Substitutions in a minibinder against an archaeal ADP-ribose pyrophosphatase

The target, ADP-ribose pyrophosphatase from Euryarchaeota: MIKMKMRPLAVDAIVIYRDRLVFIKRKNEPYKGMLALPGGFVEEGETTEQAAIREVWEETGLKAEILKLVGVYSNPHRDPRGPVVSICYLLKAAGEHKASTDASEVILLKPAEVPMLAFDHNAMISDAEKECNLNGILSEVQEHHDPQQRRPEVP

The starting design, an 84-residue minibinder: SPIEALKLFASKLAQGNYPNVERYAKGVKYYMSEAFEELAEMPPEEREREKAELAESLRELIKKTKGRRGEILREILRELEALQ

A model of the two together, with the target as the first chain:
């Protein structure tokens, strides 16, 4: 078997839930304590789409479906752990959310409330706004939901 | 910890490797609020030590940072130093 130099492959998920975007508060280094998109490494035997759906479920308890590929983020220095390539997807979710046994705190924010995030995740959101009609999709979801009926979310 | 998260935010801000700093400058409130709550809950001796260490970290980043990013760092420092 040929030994190959490898770059780890991850996914990150921009998840629309009602009229908000879904974030986690990181529990581990790097960027412990900062907000990040749900995401993680692609496991053996799954597609990157399956990884995105799985990571969203594991970290948030939300069942989500992919709407669009946002892009590929391959700067060798984007992740302090090593030269991780991330593939970012835009997803839409429904259901109840919860922190899973991975113990991630789930934070729901309107786009205007989004702070500076871990890694290069702000660039991913900016690209989704420019290339994937993120704000248009969020407006459509908001029109079908009364804000007074939404569950309170931890900030 | 929230104090460590604010330090990470400040370092990332100083690096400047993100789009449109004005867009995300509002997010400073999130990290400051949590860090300042942690400081406020400490015994006074520990609080002053932690404030001083954080202020020193911010001053070092400010020395290396120009423009709007530097102004945001200075605002964080001013708010920290005003904290009772």
């Amino acid at each position: 078997m040929i030994k190959m130099k490898m770059r780890p492959l991850a996914v990150d998920a921009i998840v629309i839930y009602r009229d908000r975007l879904v974030f986690i508060k990181r529990k581990n280094e790097p960027y412990k304590g900062m907000l990040a998109l749900p995401g993680g490494f692609v496991e053996e035997g799954e597609t990157t789409e399956q990884a995105a759906i799985r990571e969203v479920w594991e970290e948030t308890g939300l069942k989500a479906e992919i709407l669009k590929l946002v892009g590929v983020y391959s700067n060798p220095h984007r992740d302090p752990r090593g030269p991780v390539v991330s593939i970012c997807y835009l997803l839409k979710a429904a259901g109840e959310h919860k922190a899973s046994t991975d113990a991630s705190e789930v934070i729901l924010l309107k786009p205007a409330e989004v702070p500076m995030l871990a890694f290069d995740h702000n660039a991913m959101i900016s690209d989704a706004e420019k290339e994937c009609n993120l704000n248009g999709i969020l407006s459509e979801v908001q029109e079908h939901h009364d804000p007074q009926q939404r569950r309170p979310e931890v900030p | 910890s929230p104090i460590e998260a604010l330090k990470l935010f400040a370092s990332k801000l100083a690096q400047g490797n993100y789009p449109n700093v004005e867009r995300y400058a509002k997010g400073v409130k999130y990290y400051m609020s949590e860090a300042f709550e942690e400081l406020a809950e400490m015994p006074p001796e520990e609080r002053e030590r932690e404030k001083a260490e954080l202020a020193e970290s911010l001053r070092e980043l400010i020395k290396k940072t120009k423009g709007r990013r530097g102004e945001i760092l200075r605002e964080i420092l001013r708010e920290l130093e005003a904290l009772q």

The site included two target loops, Tyr31 to Lys32 and the largely hydrophobic stretch from Val114 to Phe119. Around them lay strand residues such as Lys25, Met34 and Leu35, and helical residues such as Pro111, Asn122, Ser126 and Glu129. Nothing here was measured; every structure and every effect was predicted. Each trial made one substitution in the working design, meaning the best design up to that point.

Trial 1 changed binder Lys12 to Met in helix 1. The starting design could not be placed reliably on the target, so the lysine had no assignable partners. The predicted effect was negative. The variant's placement was also uncertain, leaving no contacts to explain the result, and Lys12 stayed.

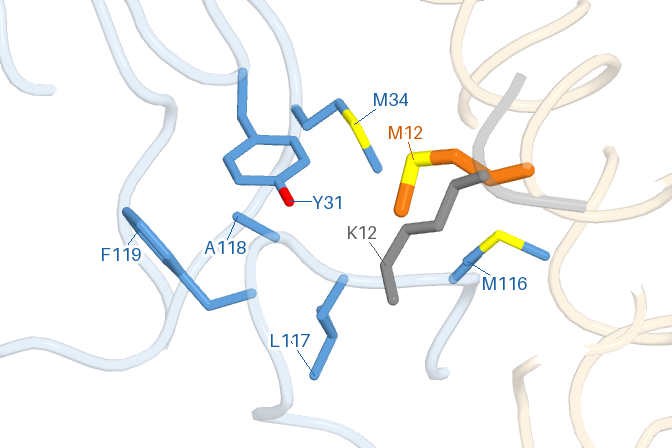
Binder Lys12 to Met, with the old side chain in gray, the new one in orange, and target Tyr31, Met34 and Met116 through Phe119 in blue. Throughout, dashed lines are the polar contacts of just the one model drawn; a bond that most other predictions lack is treated as absent in the text.

Trial 2 changed binder Val28 to Ser in helix 2, again with no trustworthy starting contacts. Predicted affinity rose sharply, and the variant became the working design. Ser28 made no consistent target contact in this model, so direct interactions did not explain the gain. A smaller, more polar side chain may have let helix 2 settle against the target.

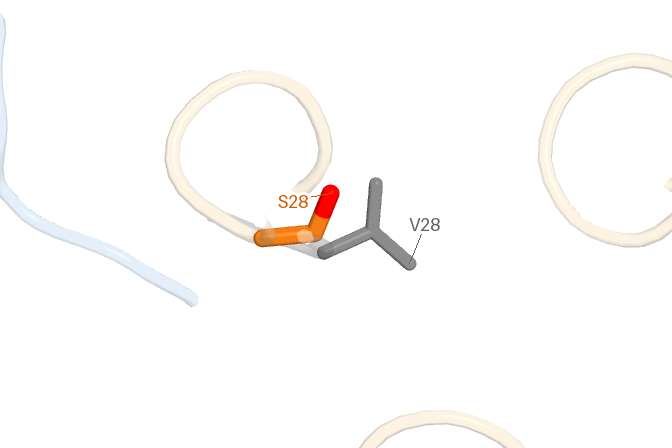
Binder Val28 to Ser, with no target residue near enough to draw.

Trial 3 changed binder Tyr24 to Asp in helix 2. The tyrosine lay against target Val114, Pro115, Met116 and Asn122, hydrogen bonded to Ser126 and the Asn122 backbone, and shared a main-chain hydrogen bond with Met116. The substitution was computed to be strongly unfavorable. The variant had no well-defined binding mode, probably because a short, charged side chain could not cover the nonpolar surface under the ring.

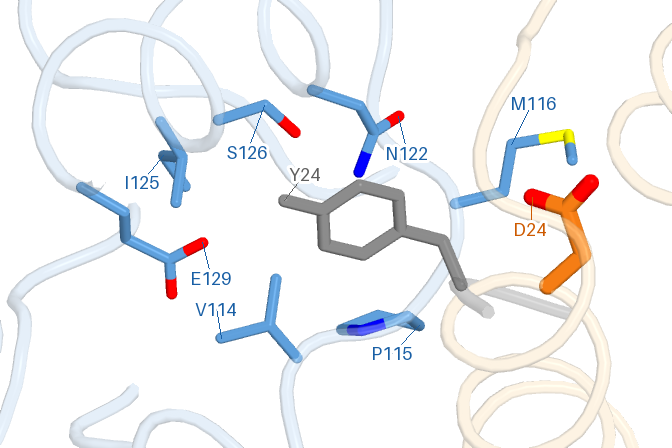
Binder Tyr24 to Asp, overlaid on the earlier design's pose, beside target Val114, Pro115, Met116, Asn122 and Ser126.

Trial 4 changed binder Tyr31 to Ala. This helix 2 tyrosine rested on target Met34 and Pro115 and hydrogen bonded to the backbones of Leu35 and Met116. The variant underperformed badly in silico. It could not be positioned with confidence, plausibly because a methyl group supplied neither the ring's surface nor its hydroxyl.

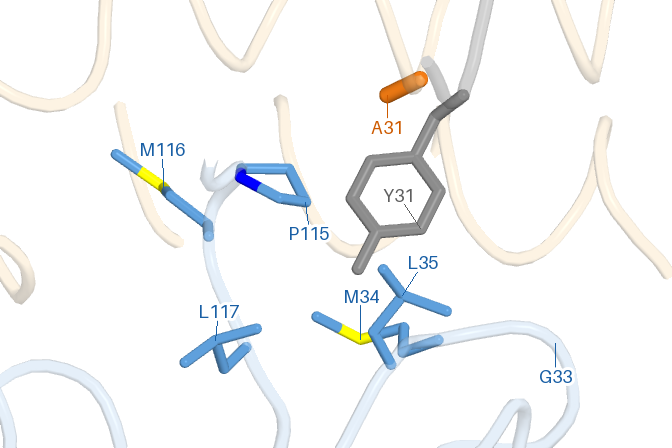
Binder Tyr31 to Ala, with target Met34, Leu35, Pro115 and Met116.

Trial 5 changed binder Tyr24 to His, replacing the ring that spanned target Val114 through Met116, Asn122 and Ser126. Predicted affinity fell steeply, and no dependable arrangement of the complex emerged. Histidine is aromatic and can hydrogen bond, but it was probably too short and polar to bridge the target's loop and helix.

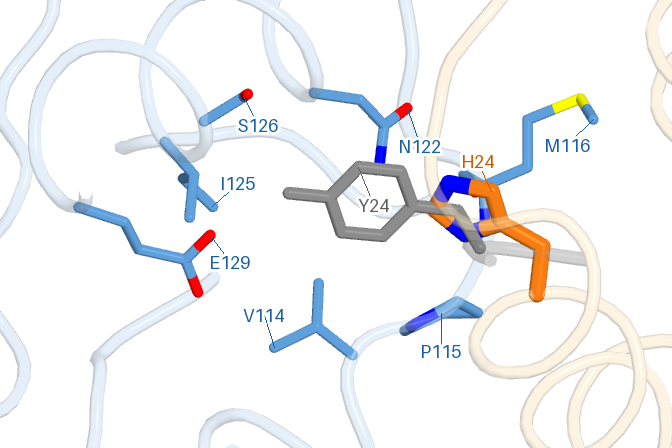
Binder Tyr24 to His among target Val114, Pro115, Met116, Asn122 and Ser126.

Trial 6 changed binder Asn20 to Ser in the loop before helix 2, where the asparagine hydrogen bonded to target Ser126. The predicted effect was large and negative. Ser20 held no persistent contact with the target, suggesting that the shorter side chain, although still polar, could not reach its partner.

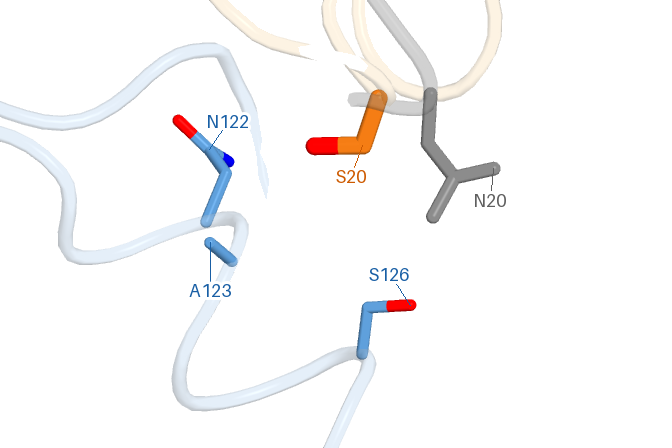
Binder Asn20 to Ser, with target Asn122, Ala123 and Ser126.

Trial 7 changed binder Arg23 to Phe. From helix 2, the arginine formed a salt bridge with target Glu129. The change was computed to be highly unfavorable, and the binder's position became uncertain. A phenyl ring offers nothing comparable to a carboxylate, so loss of the charge pair was the likely cause.

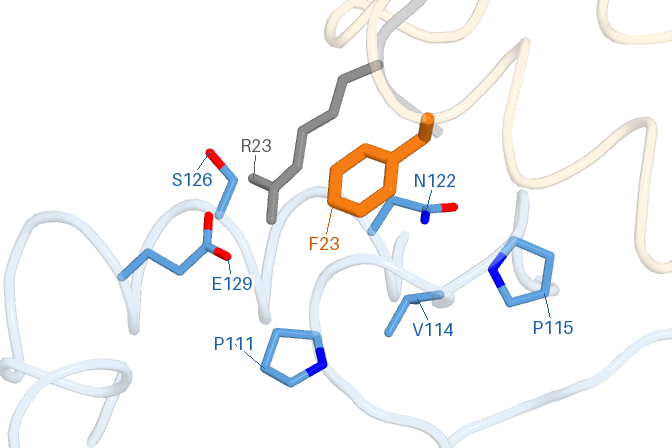
Binder Arg23 to Phe near target Pro111, Ser126 and Glu129.

Trial 8 changed binder Tyr31 to Arg, at the position that touched target Met34 and Pro115 and bonded to the Leu35 and Met116 backbones. Predicted affinity fell a long way, and the model gave no credible placement. Arginine can donate hydrogen bonds, but its flexible, charged side chain presumably suited these nonpolar neighbors poorly.

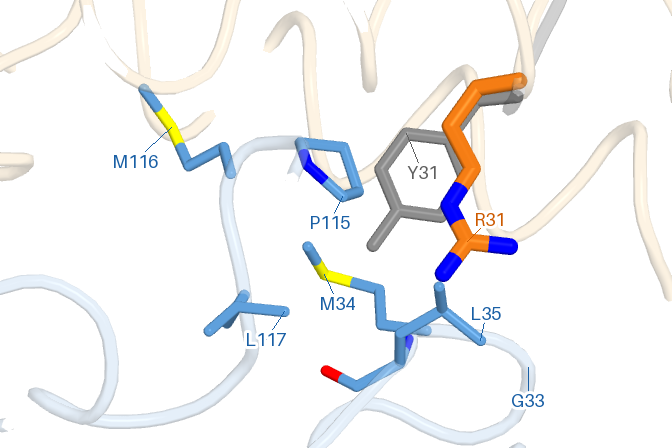
Binder Tyr31 to Arg, superimposed on the earlier design's pose, with target Met34, Leu35, Pro115 and Met116.

Trial 9 changed binder Tyr31 to Met, exchanging the ring between target Met34 and Pro115 for a flexible nonpolar chain. The variant greatly underperformed in silico and had no settled orientation on the target. Together with the alanine and arginine results, this suggested that the position needed tyrosine's rigid ring, its hydroxyl, or both.

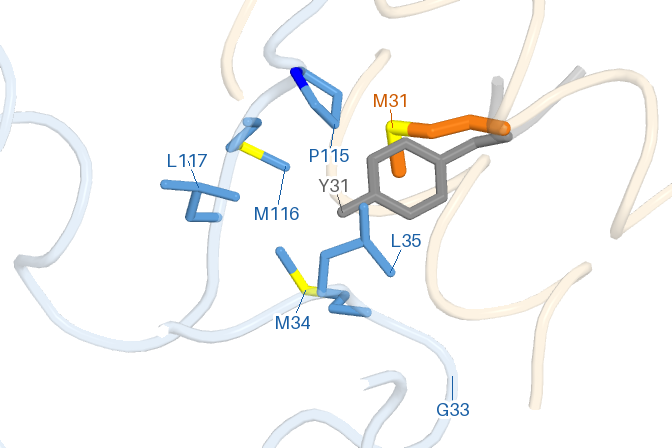
Binder Tyr31 to Met beside target Met34, Leu35, Pro115 and Met116.

Trial 10 changed binder Tyr24 to Ser. The tyrosine combined packing along target Val114 through Met116 with hydrogen bonds to Asn122 and Ser126. The predicted effect was strongly negative, and the interface could no longer be resolved. A hydroxyl on a short side chain was apparently not enough; Asp, His and Ser all lacked tyrosine's reach and broad surface.

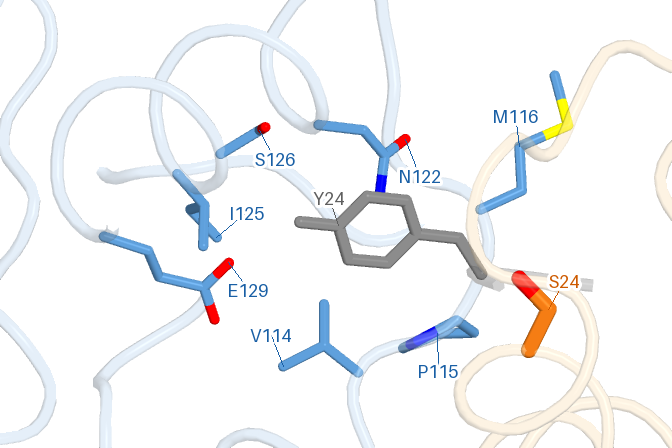
Binder Tyr24 to Ser, with target Val114, Pro115, Met116, Asn122 and Ser126.

Trial 11 changed binder Pro2 to Ala at the start of helix 1, where the proline had no regular target partner. The variant outperformed the working design in silico and replaced it, carrying Ala2 and Ser28 forward. Ala2 had no such partner either, so the contacts did not account for the gain. An effect on the helix's first turn was one possibility.

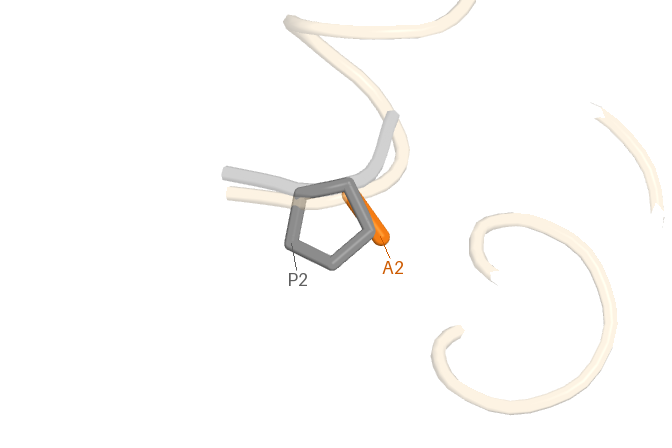
Binder Pro2 to Ala, with no target residue within drawing range.

Trial 12 changed binder Leu8 to Ile in helix 1, where the leucine leaned on target Tyr31 and Met34. Predicted affinity fell sharply. Ile8 touched the same residues, but binder Arg23 lost a hydrogen bond to the target Pro111 backbone. Isoleucine branches closer to the main chain, which may have disturbed the helix or shifted the binder's seating.

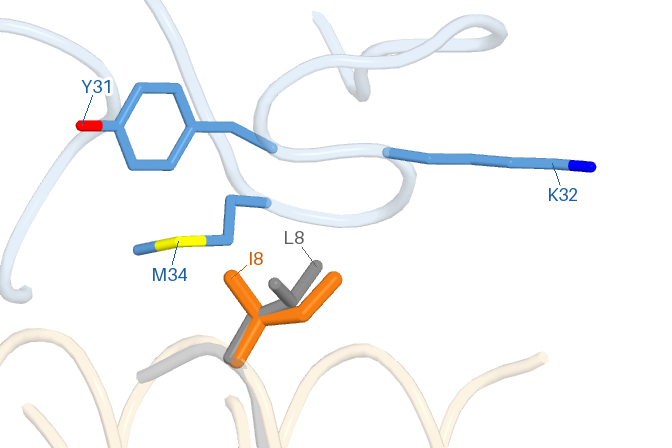
Binder Leu8 to Ile against target Tyr31, Lys32 and Met34.

Trial 13 changed binder Tyr18 to Phe, at a loop position in contact with target Met116. Predicted affinity was essentially unchanged, and the working design kept Tyr18. Phe18 still met Met116, and binder Pro19 gained a contact with target Ser126. The hydroxyl at this position therefore appeared dispensable.

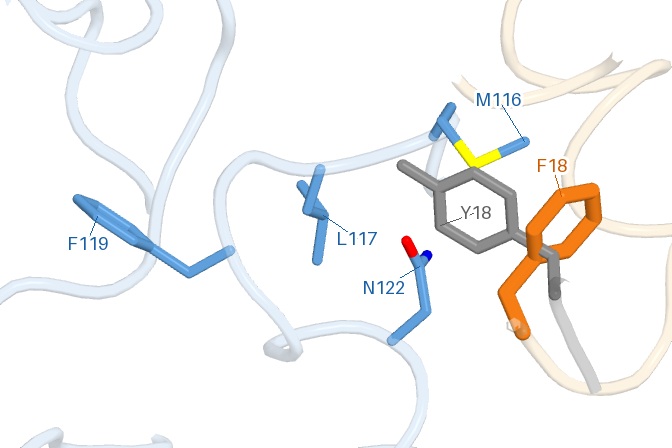
Binder Tyr18 to Phe, with target Met116, Leu117, Phe119 and Asn122.

Trial 14 changed binder Ser57 to Tyr in helix 3, where the serine made no lasting target contact. The substitution was computed to be very unfavorable. Tyr57 made none either, while binder Tyr24 lost its hydrogen bond to the target Asn122 backbone. The added bulk may have distorted the helical bundle, though the contacts did not establish this.

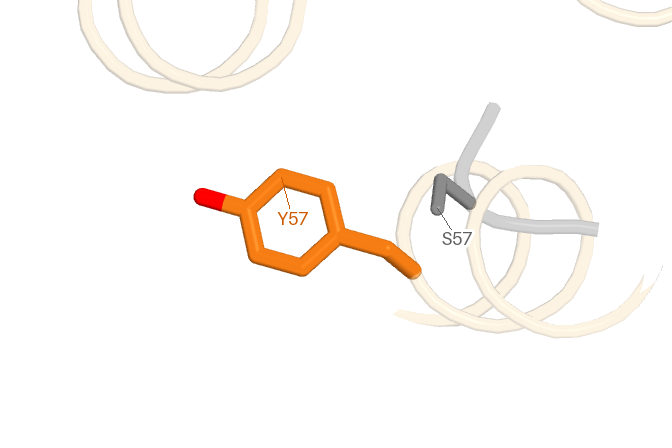
Binder Ser57 to Tyr, with no target residue close enough to show.

Trial 15 changed binder Glu37 to Lys, reversing the charge of a helix 2 residue with no stable target partner. The predicted effect was negative. Lys37 did not engage the target, and the salt bridge between binder Glu34 and target Lys25 disappeared. Sitting about a turn from Glu34, the new lysine may have competed for it or repelled Lys25.

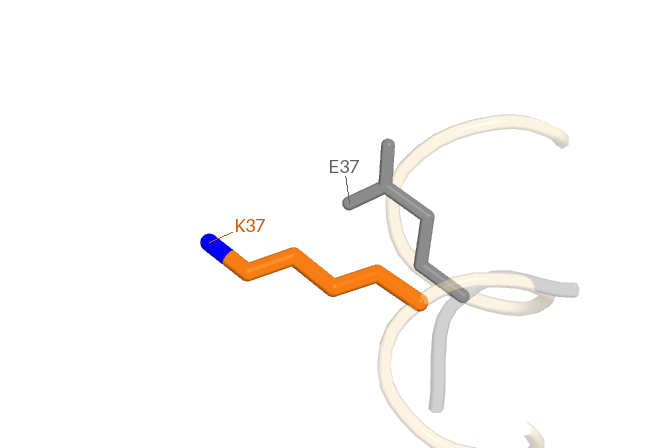
Binder Glu37 to Lys, with no target residue near enough to appear.

Trial 16 changed binder Lys12 to Met, now in the design carrying Ala2 and Ser28. Here the lysine lay along target Tyr31, Ala118 and Phe119 and hydrogen bonded to the Leu117 and Phe119 backbones. The variant underperformed in silico. Met12 touched target Tyr31 and Met34 but made neither bond, and binder Tyr24 lost its bond to the Asn122 backbone. The lysine's amino group probably mattered as a donor to backbone carbonyls, a role methionine cannot fill.

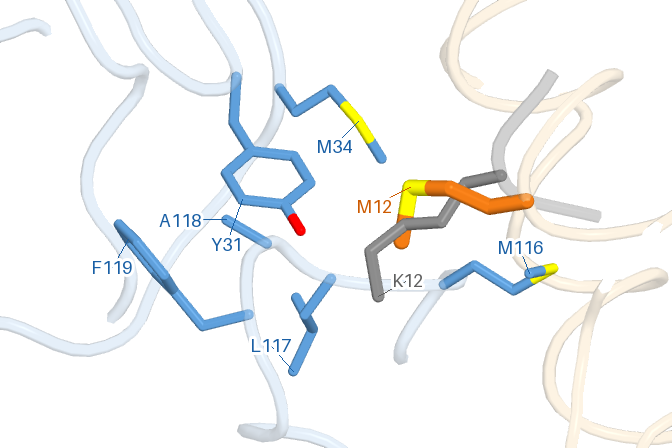
Binder Lys12 to Met among target Tyr31, Met34, Leu117, Ala118 and Phe119.

Trial 17 changed binder Asn20 to Glu, at the loop position that hydrogen bonded to target Ser126. The predicted effect was about neutral, and Asn20 was retained. Glu20 kept that bond while bringing its negative charge near target Glu129. Unlike serine, it seemed long enough to reach Ser126, and any repulsion carried no evident net cost.

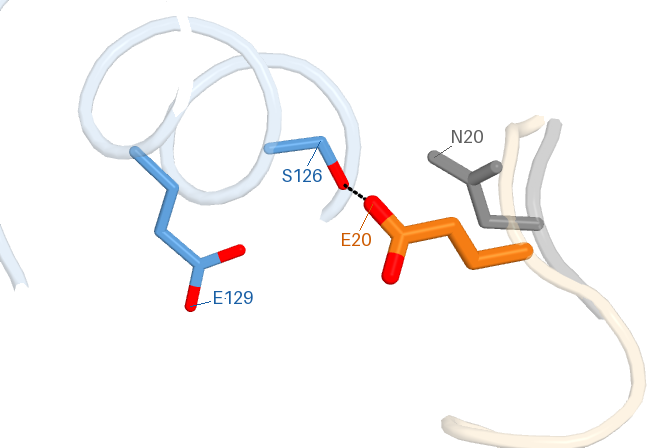
Binder Asn20 to Glu, with target Ser126 and Glu129.

Trial 18 changed binder Ser28 to Phe. In the current working design, the serine sat against target Pro115 and hydrogen bonded to the Met116 backbone. Predicted affinity fell steeply. Phe28 kept no consistent target contact, and the bond from binder Tyr24 to the Asn122 backbone was lost. Both valine and phenylalanine thus fared far worse than serine, suggesting a tight spot suited to a small polar group.

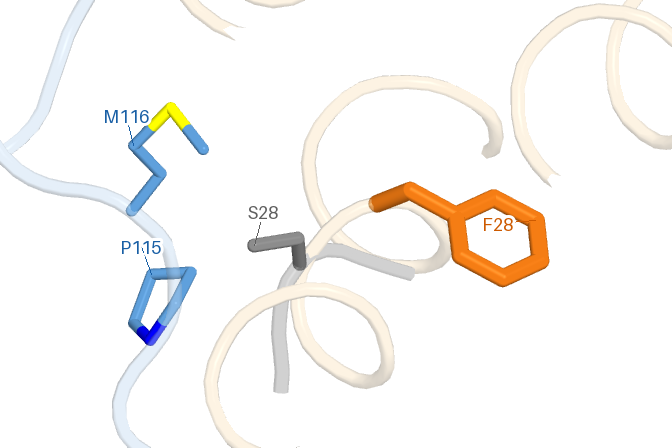
Binder Ser28 to Phe beside target Pro115 and Met116.

Trial 19 changed binder Val21 to Ala in helix 2, where the valine pressed against target Met116. The substitution was computed to be strongly unfavorable. Ala21 no longer held that contact, and the missing methyl groups probably left a gap in the nonpolar cluster around the methionine.

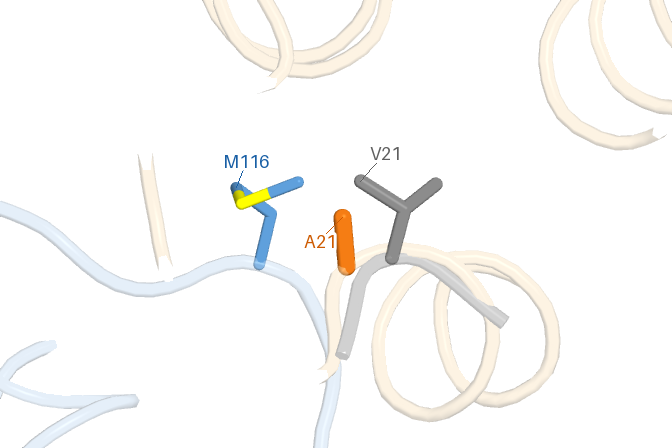
Binder Val21 to Ala, with target Met116.

The best design combined Val28 to Ser with Pro2 to Ala. It far outperformed the starting design in silico, and its interface was predicted with confidence.

Its sequence: SAIEALKLFASKLAQGNYPNVERYAKGSKYYMSEAFEELAEMPPEEREREKAELAESLRELIKKTKGRRGEILREILRELEALQ

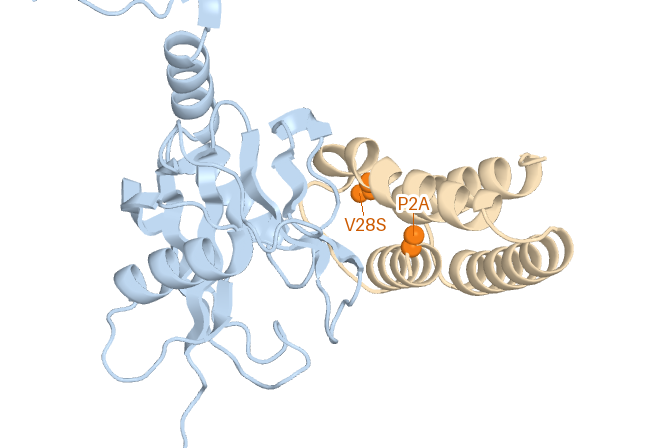
The whole final complex, with the target in pale blue, the binder in pale orange, and the binder's Ala2 and Ser28 side chains as orange spheres.

The predictions favored a binder that surrounded target Met116 with nonpolar side chains and hydrogen bonded to the nearby backbone. Binder Phe9, Leu13, Tyr18 and Val21 provided that packing, with phenylalanine tolerated at 18 and valine much preferred to alanine at 21. The backbone bonds came from a long donor, lysine, at 12, a small polar serine at 28, and tyrosines at 24 and 31. Those tyrosines also packed against target Pro115, and no replacement tried for either came close.

Around this center, the predictions favored leucine over isoleucine at binder position 8, a polar side chain at 20 long enough to reach target Ser126, and complementary charges, with binder Arg23 facing target Glu129 and, on less direct evidence, binder Glu34 facing target Lys25. Alanine was preferred to proline at binder position 2 for reasons that remained unclear. The predictions argued against replacing either central tyrosine, removing the charge at 12 or 23, adding bulk at 28 or 57, and putting lysine at 37, even though positions 37 and 57 had no sustained contact with the target.